Researcher: The target is the HTH-type transcriptional regulator MT1864/Rv1816-like C-terminal domain-containing protein from Streptomyces.

Target sequence: MATRAYQQLCDQLEALDLTGLSTPARVQRIAAEYVSFAGENRALFDLMWRITQFDYTAPELAEQKHRALTALHRALHGEDAEPAHDTDPTLIPSYAVWSLVHGYTTLALEGAIDSTNADPLNSDLLPAMLTLLDVP

Starting minibinder: MLDLIIRFVNSPYFYLFVGLLYIIARRTIRRLEEDGDDPDSPEKRKRLRRARKLEDAAVKLMPAMFNGDRAGMISTILDYLSDVHN

The predicted pose of the binder on its target:
């Protein structure tokens, strides 16, 4: 179940057309797709969150998590980029994007973000935070 | 204190917090290094050291959070707190 949730997310991220976008715009586009996935698939997203909190060693899950990270890496460093390994320092901006987007999205779905917006996932706050990150 | 740390690292607030700490550290380092008119002073060096320690902690925490490595998260936090209190 969790592997399928990550697989669906990866499929959506990899299908994005990032052609002609600046690096900041590519980051915003990836973040928007993550948020859209979470809002449209709340049950799957909740499962992914719970599993992320545990040290799972299932090979299929690890593979799909790596695919997701690679999609972020390519958004940041170019279509042909591939991290050498999971500890490649060029992955640090990718991990940072994930930490911001995942943390914000989880809190927004739990109702911890400004309730005056009928859809906190459509707020300007996450895009603003991502512009401060500014990646290569 | 440890019990609170363990509870906090298991919340989505922590994930957002670490991402923001990384941003703050990176922007502080960039600002201090790009300000060519600011003289090299003990205060500037102290601020750079603090920002670099924060950056190092965030750089270790973010992959650990992504991979669900709770032991690595706790170890990193304890090492950071030990360095700050020395």
């Amino acid at each position: 179940m969790a592997t399928r949730a990550y697989q669906q997310l990866c499929d959506q991220l990899e299908a994005l057309d990032l052609t002609g976008l600046s690096t900041p715009a590519r980051v915003q586009r990836i973040a928007a797709e993550y948020v859209s996935f979470a809002g449209e698939n709340r049950a799957l997203f909740d499962l992914m969150w719970r599993i992320t909190q545990f040290d799972y060693t299932a090979p299929e899950l690890a593979e799909q998590k790596h695919r997701a990270l690679t999609a972020l890496h390519r958004a940041l460093h170019g279509e042909d980029a591939e991290p050498a390994h999971d500890t490649d320092p060029t992955l640090i901006p990718s991990y940072a994007v994930w930490s911001l987007v995942h943390g914000y999205t989880t809190l927004a779905l739990e109702g911890a973000i400004d309730s005056t917006n009928a859809d906190p996932l459509n707020s300007d706050l996450l895009p603003a935070m991502l512009t401060l990150l500014d990646v290569p | 204190m440890l019990d609170l740390i363990i509870r906090f690292v298991n919340s989505p607030y922590f994930y957002l917090f670490v991402g923001l700490l990384y941003i703050i550290a990176r922007r502080t380092i960039r600002r201090l290094e790009e300000d060519g008119d600011d003289p090299d002073s003990p205060e500037k060096r102290k601020r750079l050291r603090r920002a670099r320690k924060l950056e190092d902690a965030a750089v270790k925490l973010m992959p650990a959070m992504f991979n669900g490595d709770r032991a690595g998260m706790i170890s990193t936090i304890l090492d950071y707190l030990s360095d700050v209190h020395n």

Modeller: All structures and binding outcomes here are computed predictions, not measurements.

Researcher: The first candidate changes the binder's leucine 20 to tryptophan and methionine 65 to isoleucine. How does it fare?

Modeller: It comes out far behind in the prediction, so the starting design remains the incumbent. In binder helix 2, Leu20 rests against the target's Leu100 and Met129, whereas tryptophan trades Leu100 for Leu132. In helix 3, Ile65 settles against target Trp98, which binder Tyr15 no longer touches. Either edit could be responsible.

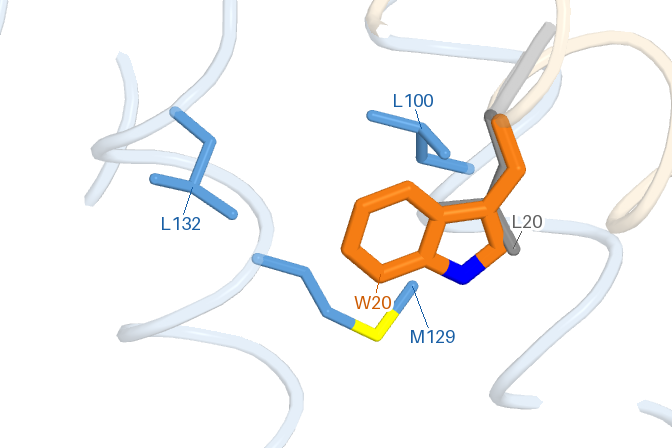
Leucine 20 to tryptophan, with the old side chain gray, the new one orange, and target Leu100, Met129 and Leu132 blue. Throughout, dashed lines are the polar contacts of just the one model drawn; some don't hold up in repeat predictions, and the text doesn't count them.

Researcher: What about methionine 65 to serine with alanine 71 to arginine?

Modeller: That is a predicted gain, and both edits carry forward. Met65 only grazes target Thr52, Trp98 and Ser99, and the smaller serine just brushes Trp98. Position 71, in helix 4, has no lasting contact either way. Elsewhere, binder Gly19 gains a backbone hydrogen bond with target Ser99 and binder Arg30 reaches target Asp134, though some hydrophobic contacts go. The binder may settle differently, but neither edit can be credited alone.

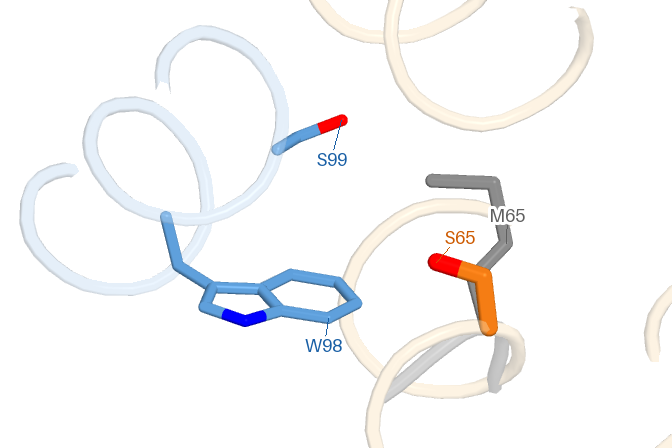
Methionine 65 to serine, beside target Trp98 and Ser99.

Researcher: And phenylalanine 66 to leucine?

Modeller: It is inferior by the score. From helix 3, Phe66 nestles among the target's Trp49, Lys65, Leu69, Tyr95 and Trp98, with a backbone hydrogen bond to that lysine. Leucine keeps only Tyr95 and Trp98. Although hydrophobic, it seems too small to fill this aromatic pocket.

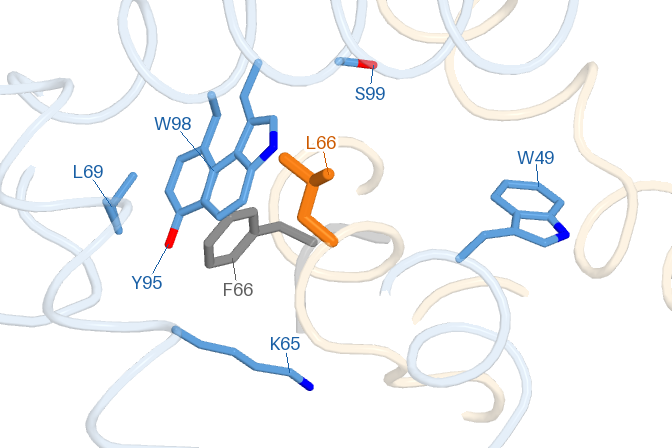
Phenylalanine 66 to leucine, among target Trp49, Lys65, Leu69, Tyr95 and Trp98.

Researcher: How do leucine 16 to lysine and tyrosine 22 to tryptophan do together?

Modeller: They bring a large predicted loss, and the binder cannot be placed reliably. In the incumbent, Leu16 lies against target Leu100, Gly103, Leu107 and Met129, while Tyr22, also in helix 2, meets target Ile92, Ala96 and Leu133. Burying a charge in such an oily patch is plausibly costly, but the larger ring could also be at fault.

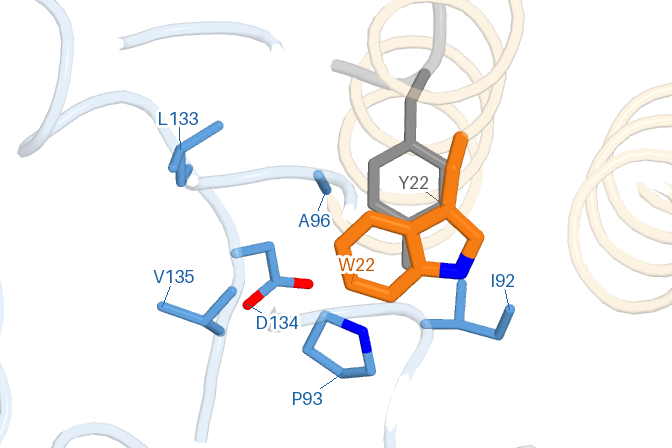
Tyrosine 22 to tryptophan, near target Ile92, Ala96 and Leu133.

Researcher: What does tyrosine 15 to glutamate do?

Modeller: It comes out ahead in the prediction and becomes the incumbent. At this helix 2 position, glutamate keeps tyrosine's contacts with target Trp98 and His102 and its backbone hydrogen bond to Ser99. Binder Arg26 gains a salt bridge to target Asp134, and binder Leu20 regains target Met129, while the recent Gly19 and Arg30 contacts lapse. A smaller, acidic side chain may suit the neighbouring histidine and tryptophan, whose rings carry polar NH groups, though no new bond to them appears.

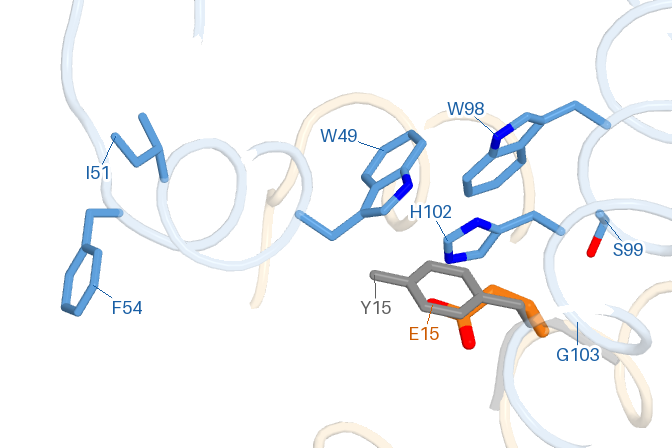
Tyrosine 15 to glutamate, facing target Trp98, Ser99 and His102.

Researcher: Take glutamate 15 to histidine, with arginine 70 to phenylalanine.

Modeller: The pair is predicted to destabilize the complex. His15 retains target His102 but gives up Trp98 and the bond to Ser99. In helix 4, Phe70 makes a backbone hydrogen bond to target Tyr56, where arginine has no stable partner. The losses at 15 may outweigh that addition, although the effects are not separated.

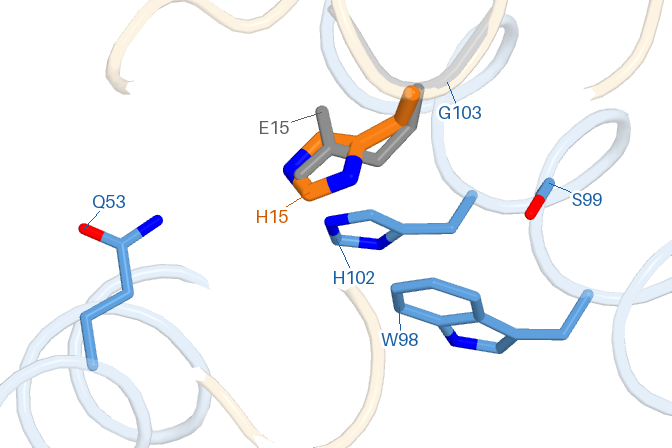
Glutamate 15 to histidine, with target Trp98, Ser99 and His102.

Researcher: What happens with phenylalanine 66 to aspartate?

Modeller: The candidate falls far behind in the prediction. No dependable bound arrangement emerges, so there are no new contacts to read. Presumably a short, charged side chain cannot replace the ring among target Trp49, Leu69, Tyr95 and Trp98, and would pay heavily to shed its water there.

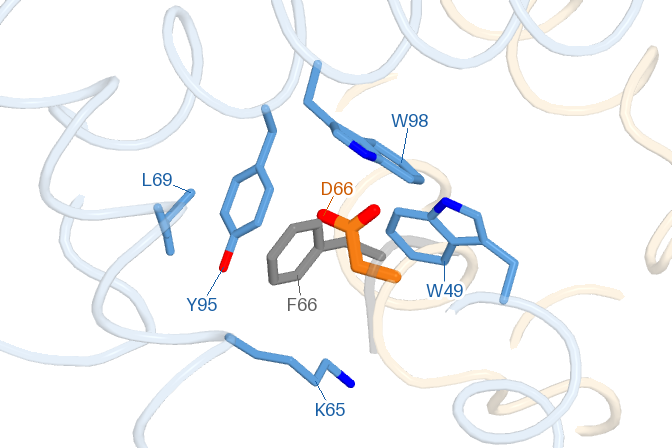
Phenylalanine 66 to aspartate, overlaid on the earlier design's pose, with target Trp49, Leu69, Tyr95 and Trp98.

Researcher: And proline 63 to isoleucine?

Modeller: It is level by the score, so the incumbent stays. Both residues touch target Tyr95 from helix 3. Replacing proline can regularize a helix, but here the contacts are unchanged.

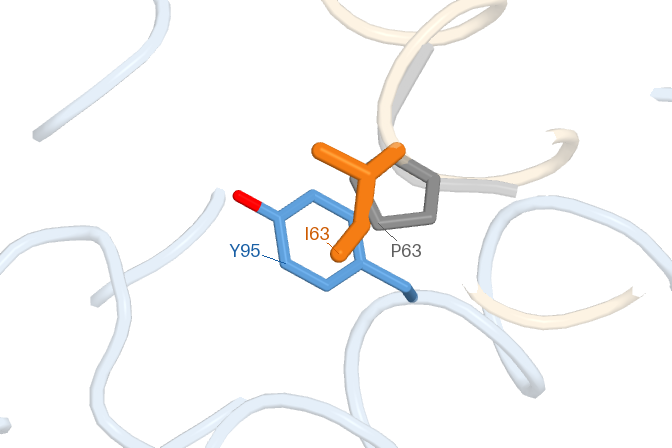
Proline 63 to isoleucine, against target Tyr95.

Researcher: Suppose proline 63 to isoleucine comes with methionine 1 to serine.

Modeller: That candidate is superior by the score, and both edits are kept. Ile63 again meets target Tyr95, and position 1, at the binder's loose end, has no persistent target contact before or after. Since isoleucine alone is neutral, the serine appears to matter, by itself or in combination. The contacts do not explain why: binder Leu20 even loses target Met129, and binder Phe66 loses target Trp49.

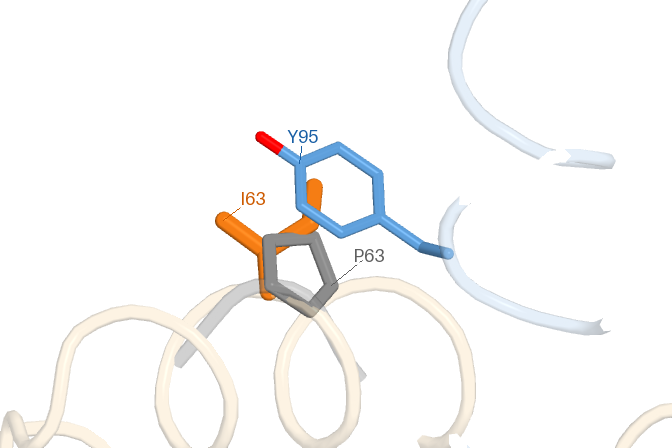
Proline 63 to isoleucine, next to target Tyr95.

Researcher: How about proline 12 to asparagine and arginine 30 to tyrosine?

Modeller: The prediction is essentially unchanged, and neither is adopted. In the loop before helix 2, Pro12 touches target Leu107 and Glu110. Asparagine exchanges Leu107 for Thr106 and hydrogen bonds to Glu110. In helix 2, Tyr30 gives up the salt bridge that Arg30 now makes with target Asp134. These changes may cancel, or both may matter little.

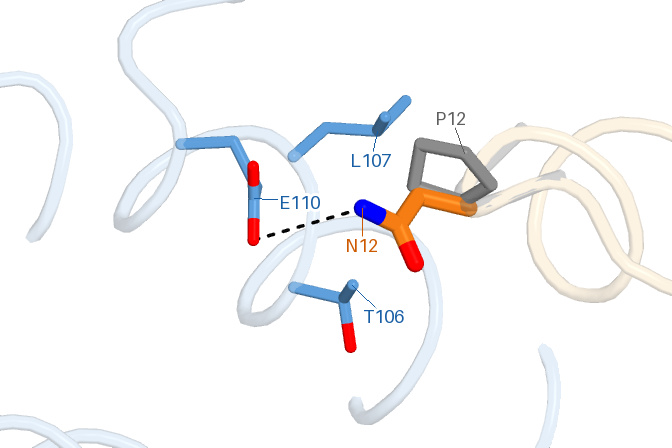
Proline 12 to asparagine, near target Thr106, Leu107 and Glu110.

Researcher: What of methionine 62 to phenylalanine, plus arginine 70 to lysine?

Modeller: Together they give a predicted loss. Phe62 meets the same target residues from helix 3 as methionine: Tyr95, Ala96 and Ser99. Lys70 leans on target Gln53, which arginine only skims. The backbone bond to target Lys65 moves from binder Phe66 to Asn67, and binder Leu16 loses target Leu100. A rigid ring may shift the fit, but its role is not isolated.

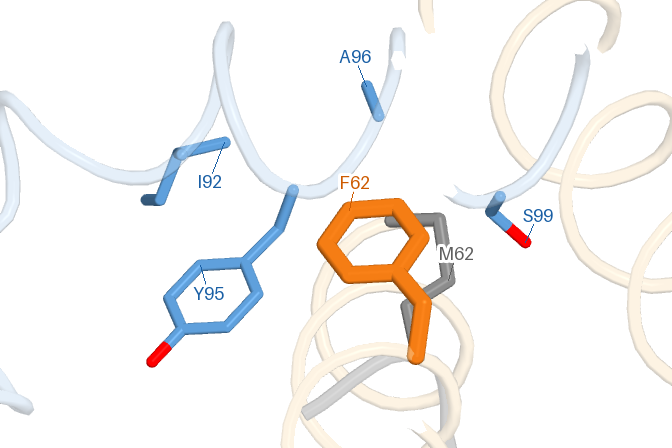
Methionine 62 to phenylalanine, beside target Tyr95, Ala96 and Ser99.

Researcher: And glutamate 15 to phenylalanine with isoleucine 63 to phenylalanine?

Modeller: They are predicted to destabilize the complex greatly. Both rings keep the old contacts and add more, Phe15 with target Trp49 and Thr52, and Phe63 with target Asp86 and Thr87. Yet binder Arg26 loses its salt bridge and binder Ser65 leaves target Trp98. Extra bulk may win local contacts at the expense of the overall fit.

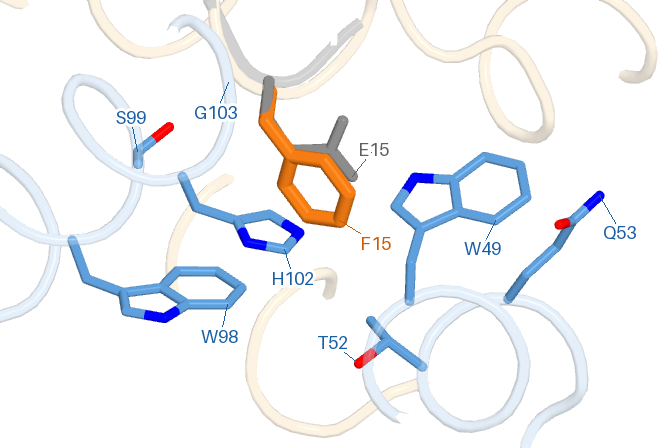
Glutamate 15 to phenylalanine, among target Trp49, Thr52, Trp98 and His102.

Researcher: How does glutamate 15 to aspartate compare?

Modeller: It roughly ties in the prediction, and Glu15 stays. Aspartate preserves the contacts with target Trp98 and His102 and the backbone bond to Ser99, suggesting that either length of acid serves.

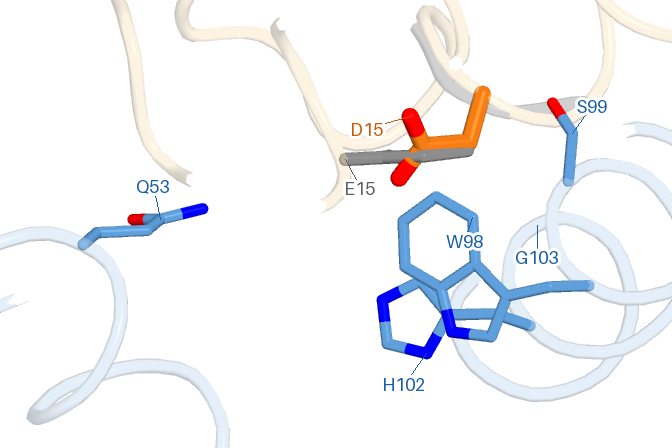
Glutamate 15 to aspartate, facing target Trp98, Ser99 and His102.

Researcher: Consider isoleucine 63 to tyrosine and serine 65 to methionine.

Modeller: This one comes out behind in the prediction. Tyr63 keeps target Tyr95 and adds a hydrogen bond to the backbone of Thr87, while Met65 touches target Trp98 as serine does. However, binder Glu15 loses its hold on target Trp98 and Ser99. Enlarging these helix 3 residues may disturb how helix 2 sits.

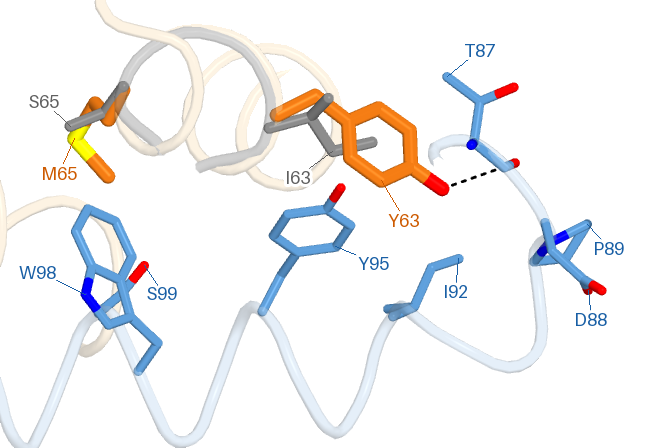
Isoleucine 63 to tyrosine and serine 65 to methionine, with target Thr87, Tyr95 and Trp98.

Researcher: What comes of glutamate 15 to tryptophan and leucine 16 to methionine?

Modeller: The candidate is far inferior by the score. Trp15 adds target Trp49 and Gly103 but forfeits the bond to Ser99. Met16 keeps most of leucine's partners but misses target Leu100. The result fits a dislike of large rings at 15, though methionine may contribute.

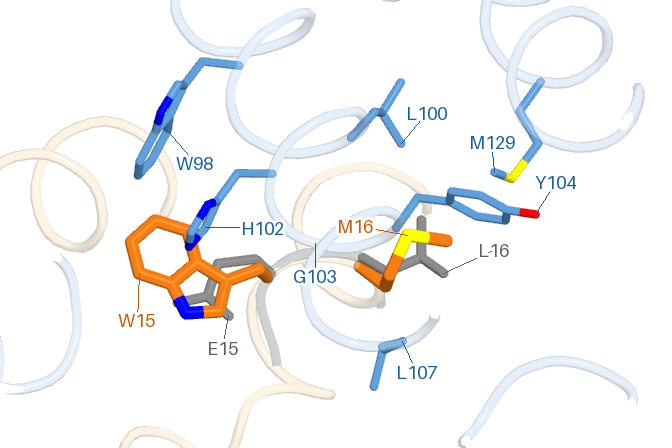
Glutamate 15 to tryptophan and leucine 16 to methionine, near target Trp98, Leu100, His102 and Leu107.

Researcher: And proline 12 to isoleucine with arginine 26 to isoleucine?

Modeller: There is no clear predicted gain or loss, so the incumbent holds. Ile12 adds target Thr106 to proline's contacts. In helix 2, Ile26 replaces the salt bridge to target Asp134 with hydrophobic contact to Leu133. That bridge seems replaceable, at least in this pairing.

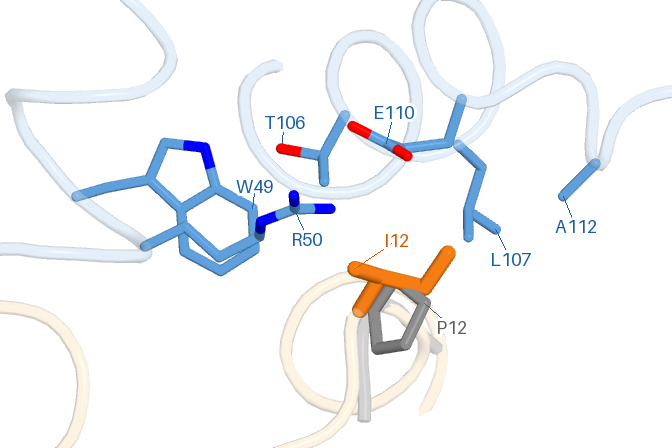
Proline 12 to isoleucine, beside target Thr106, Leu107 and Glu110.

Researcher: What about arginine 27 to lysine and arginine 30 to glutamate?

Modeller: They come out about even and are not kept. Arg27, in helix 2, hardly reaches target Leu132, whereas lysine lies against it and hydrogen bonds to its backbone. Glu30 turns the salt bridge with target Asp134 into a meeting of like charges. Lysine may compensate, or water may soften the repulsion.

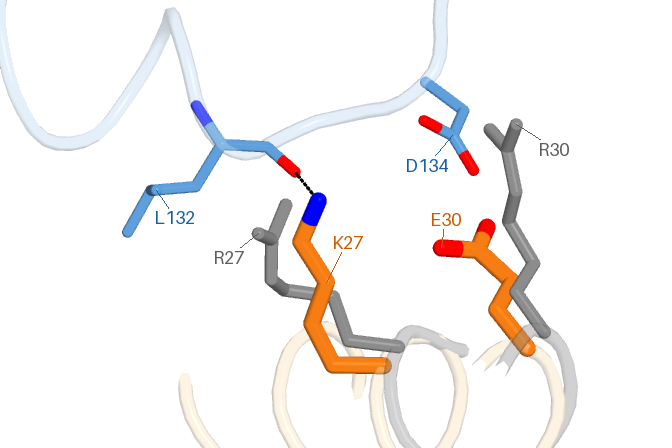
Arginine 27 to lysine and arginine 30 to glutamate, with target Leu132 and Asp134.

Researcher: How do proline 12 to arginine and glycine 19 to alanine fare?

Modeller: The prediction hardly moves, leaving the incumbent in place. Arg12 keeps proline's partners and forms a salt bridge with target Glu110. In helix 2, alanine's methyl group meets target Ser99 and Leu100, which glycine scarcely reaches. But binder Leu16 and Leu20 both lose target Leu100, and Leu16 also loses Tyr104, possibly offsetting the additions.

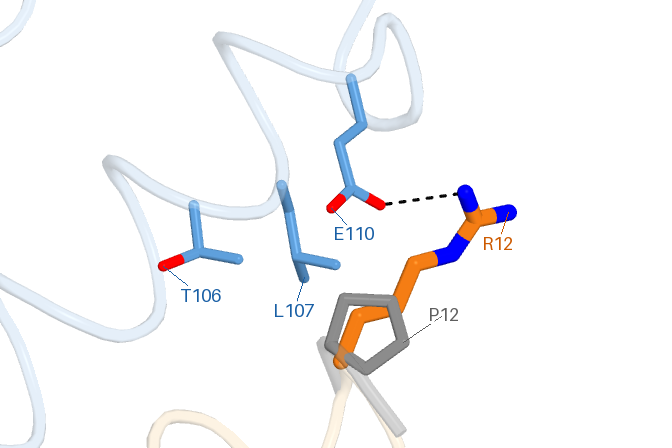
Proline 12 to arginine, near target Thr106, Leu107 and Glu110.

Researcher: Which design is best overall?

Modeller: The incumbent, far ahead of the start in the prediction and with a confidently modelled interface. It carries methionine 1 to serine, tyrosine 15 to glutamate, proline 63 to isoleucine, methionine 65 to serine and alanine 71 to arginine.

Final sequence: SLDLIIRFVNSPYFELFVGLLYIIARRTIRRLEEDGDDPDSPEKRKRLRRARKLEDAAVKLMIASFNGDRRGMISTILDYLSDVHN

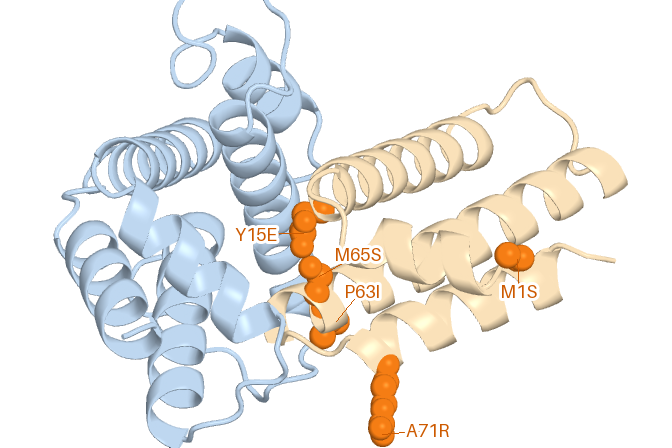
The final complex, with the target pale blue, the binder pale orange and side chains that differ from the start as orange spheres.

Researcher: So what does this target want from a binder?

Modeller: The predictions favor a hydrophobic face built from two helices. On binder helix 2, Leu16, Leu20, Tyr22 and Ile23 cover the target surface that includes Ile92, Leu100, Leu107, Met129 and Leu133. On helix 3, Val59, Met62 and Ile63 meet the target around Ile92 and Tyr95. The clearest preference is for the aromatic Phe66 against target Leu69, Tyr95 and Trp98, where leucine falls behind and aspartate far behind.

At binder position 15, the predictions favor an acid, either glutamate or aspartate. A small residue at 65 also looks preferable, though that evidence comes from paired edits. Binder positions 12, 26, 27 and 30 tolerate varied chemistry in the pairs tried, so their salt bridges and hydrogen bonds appear secondary.

The predictions argue against shrinking or charging position 66 and against aromatic rings at 15. Less certainly, because the edits come in pairs, they disfavor charge at 16 and bulkier rings at 20, 22, 62 and 63, even where those rings reach more of the target.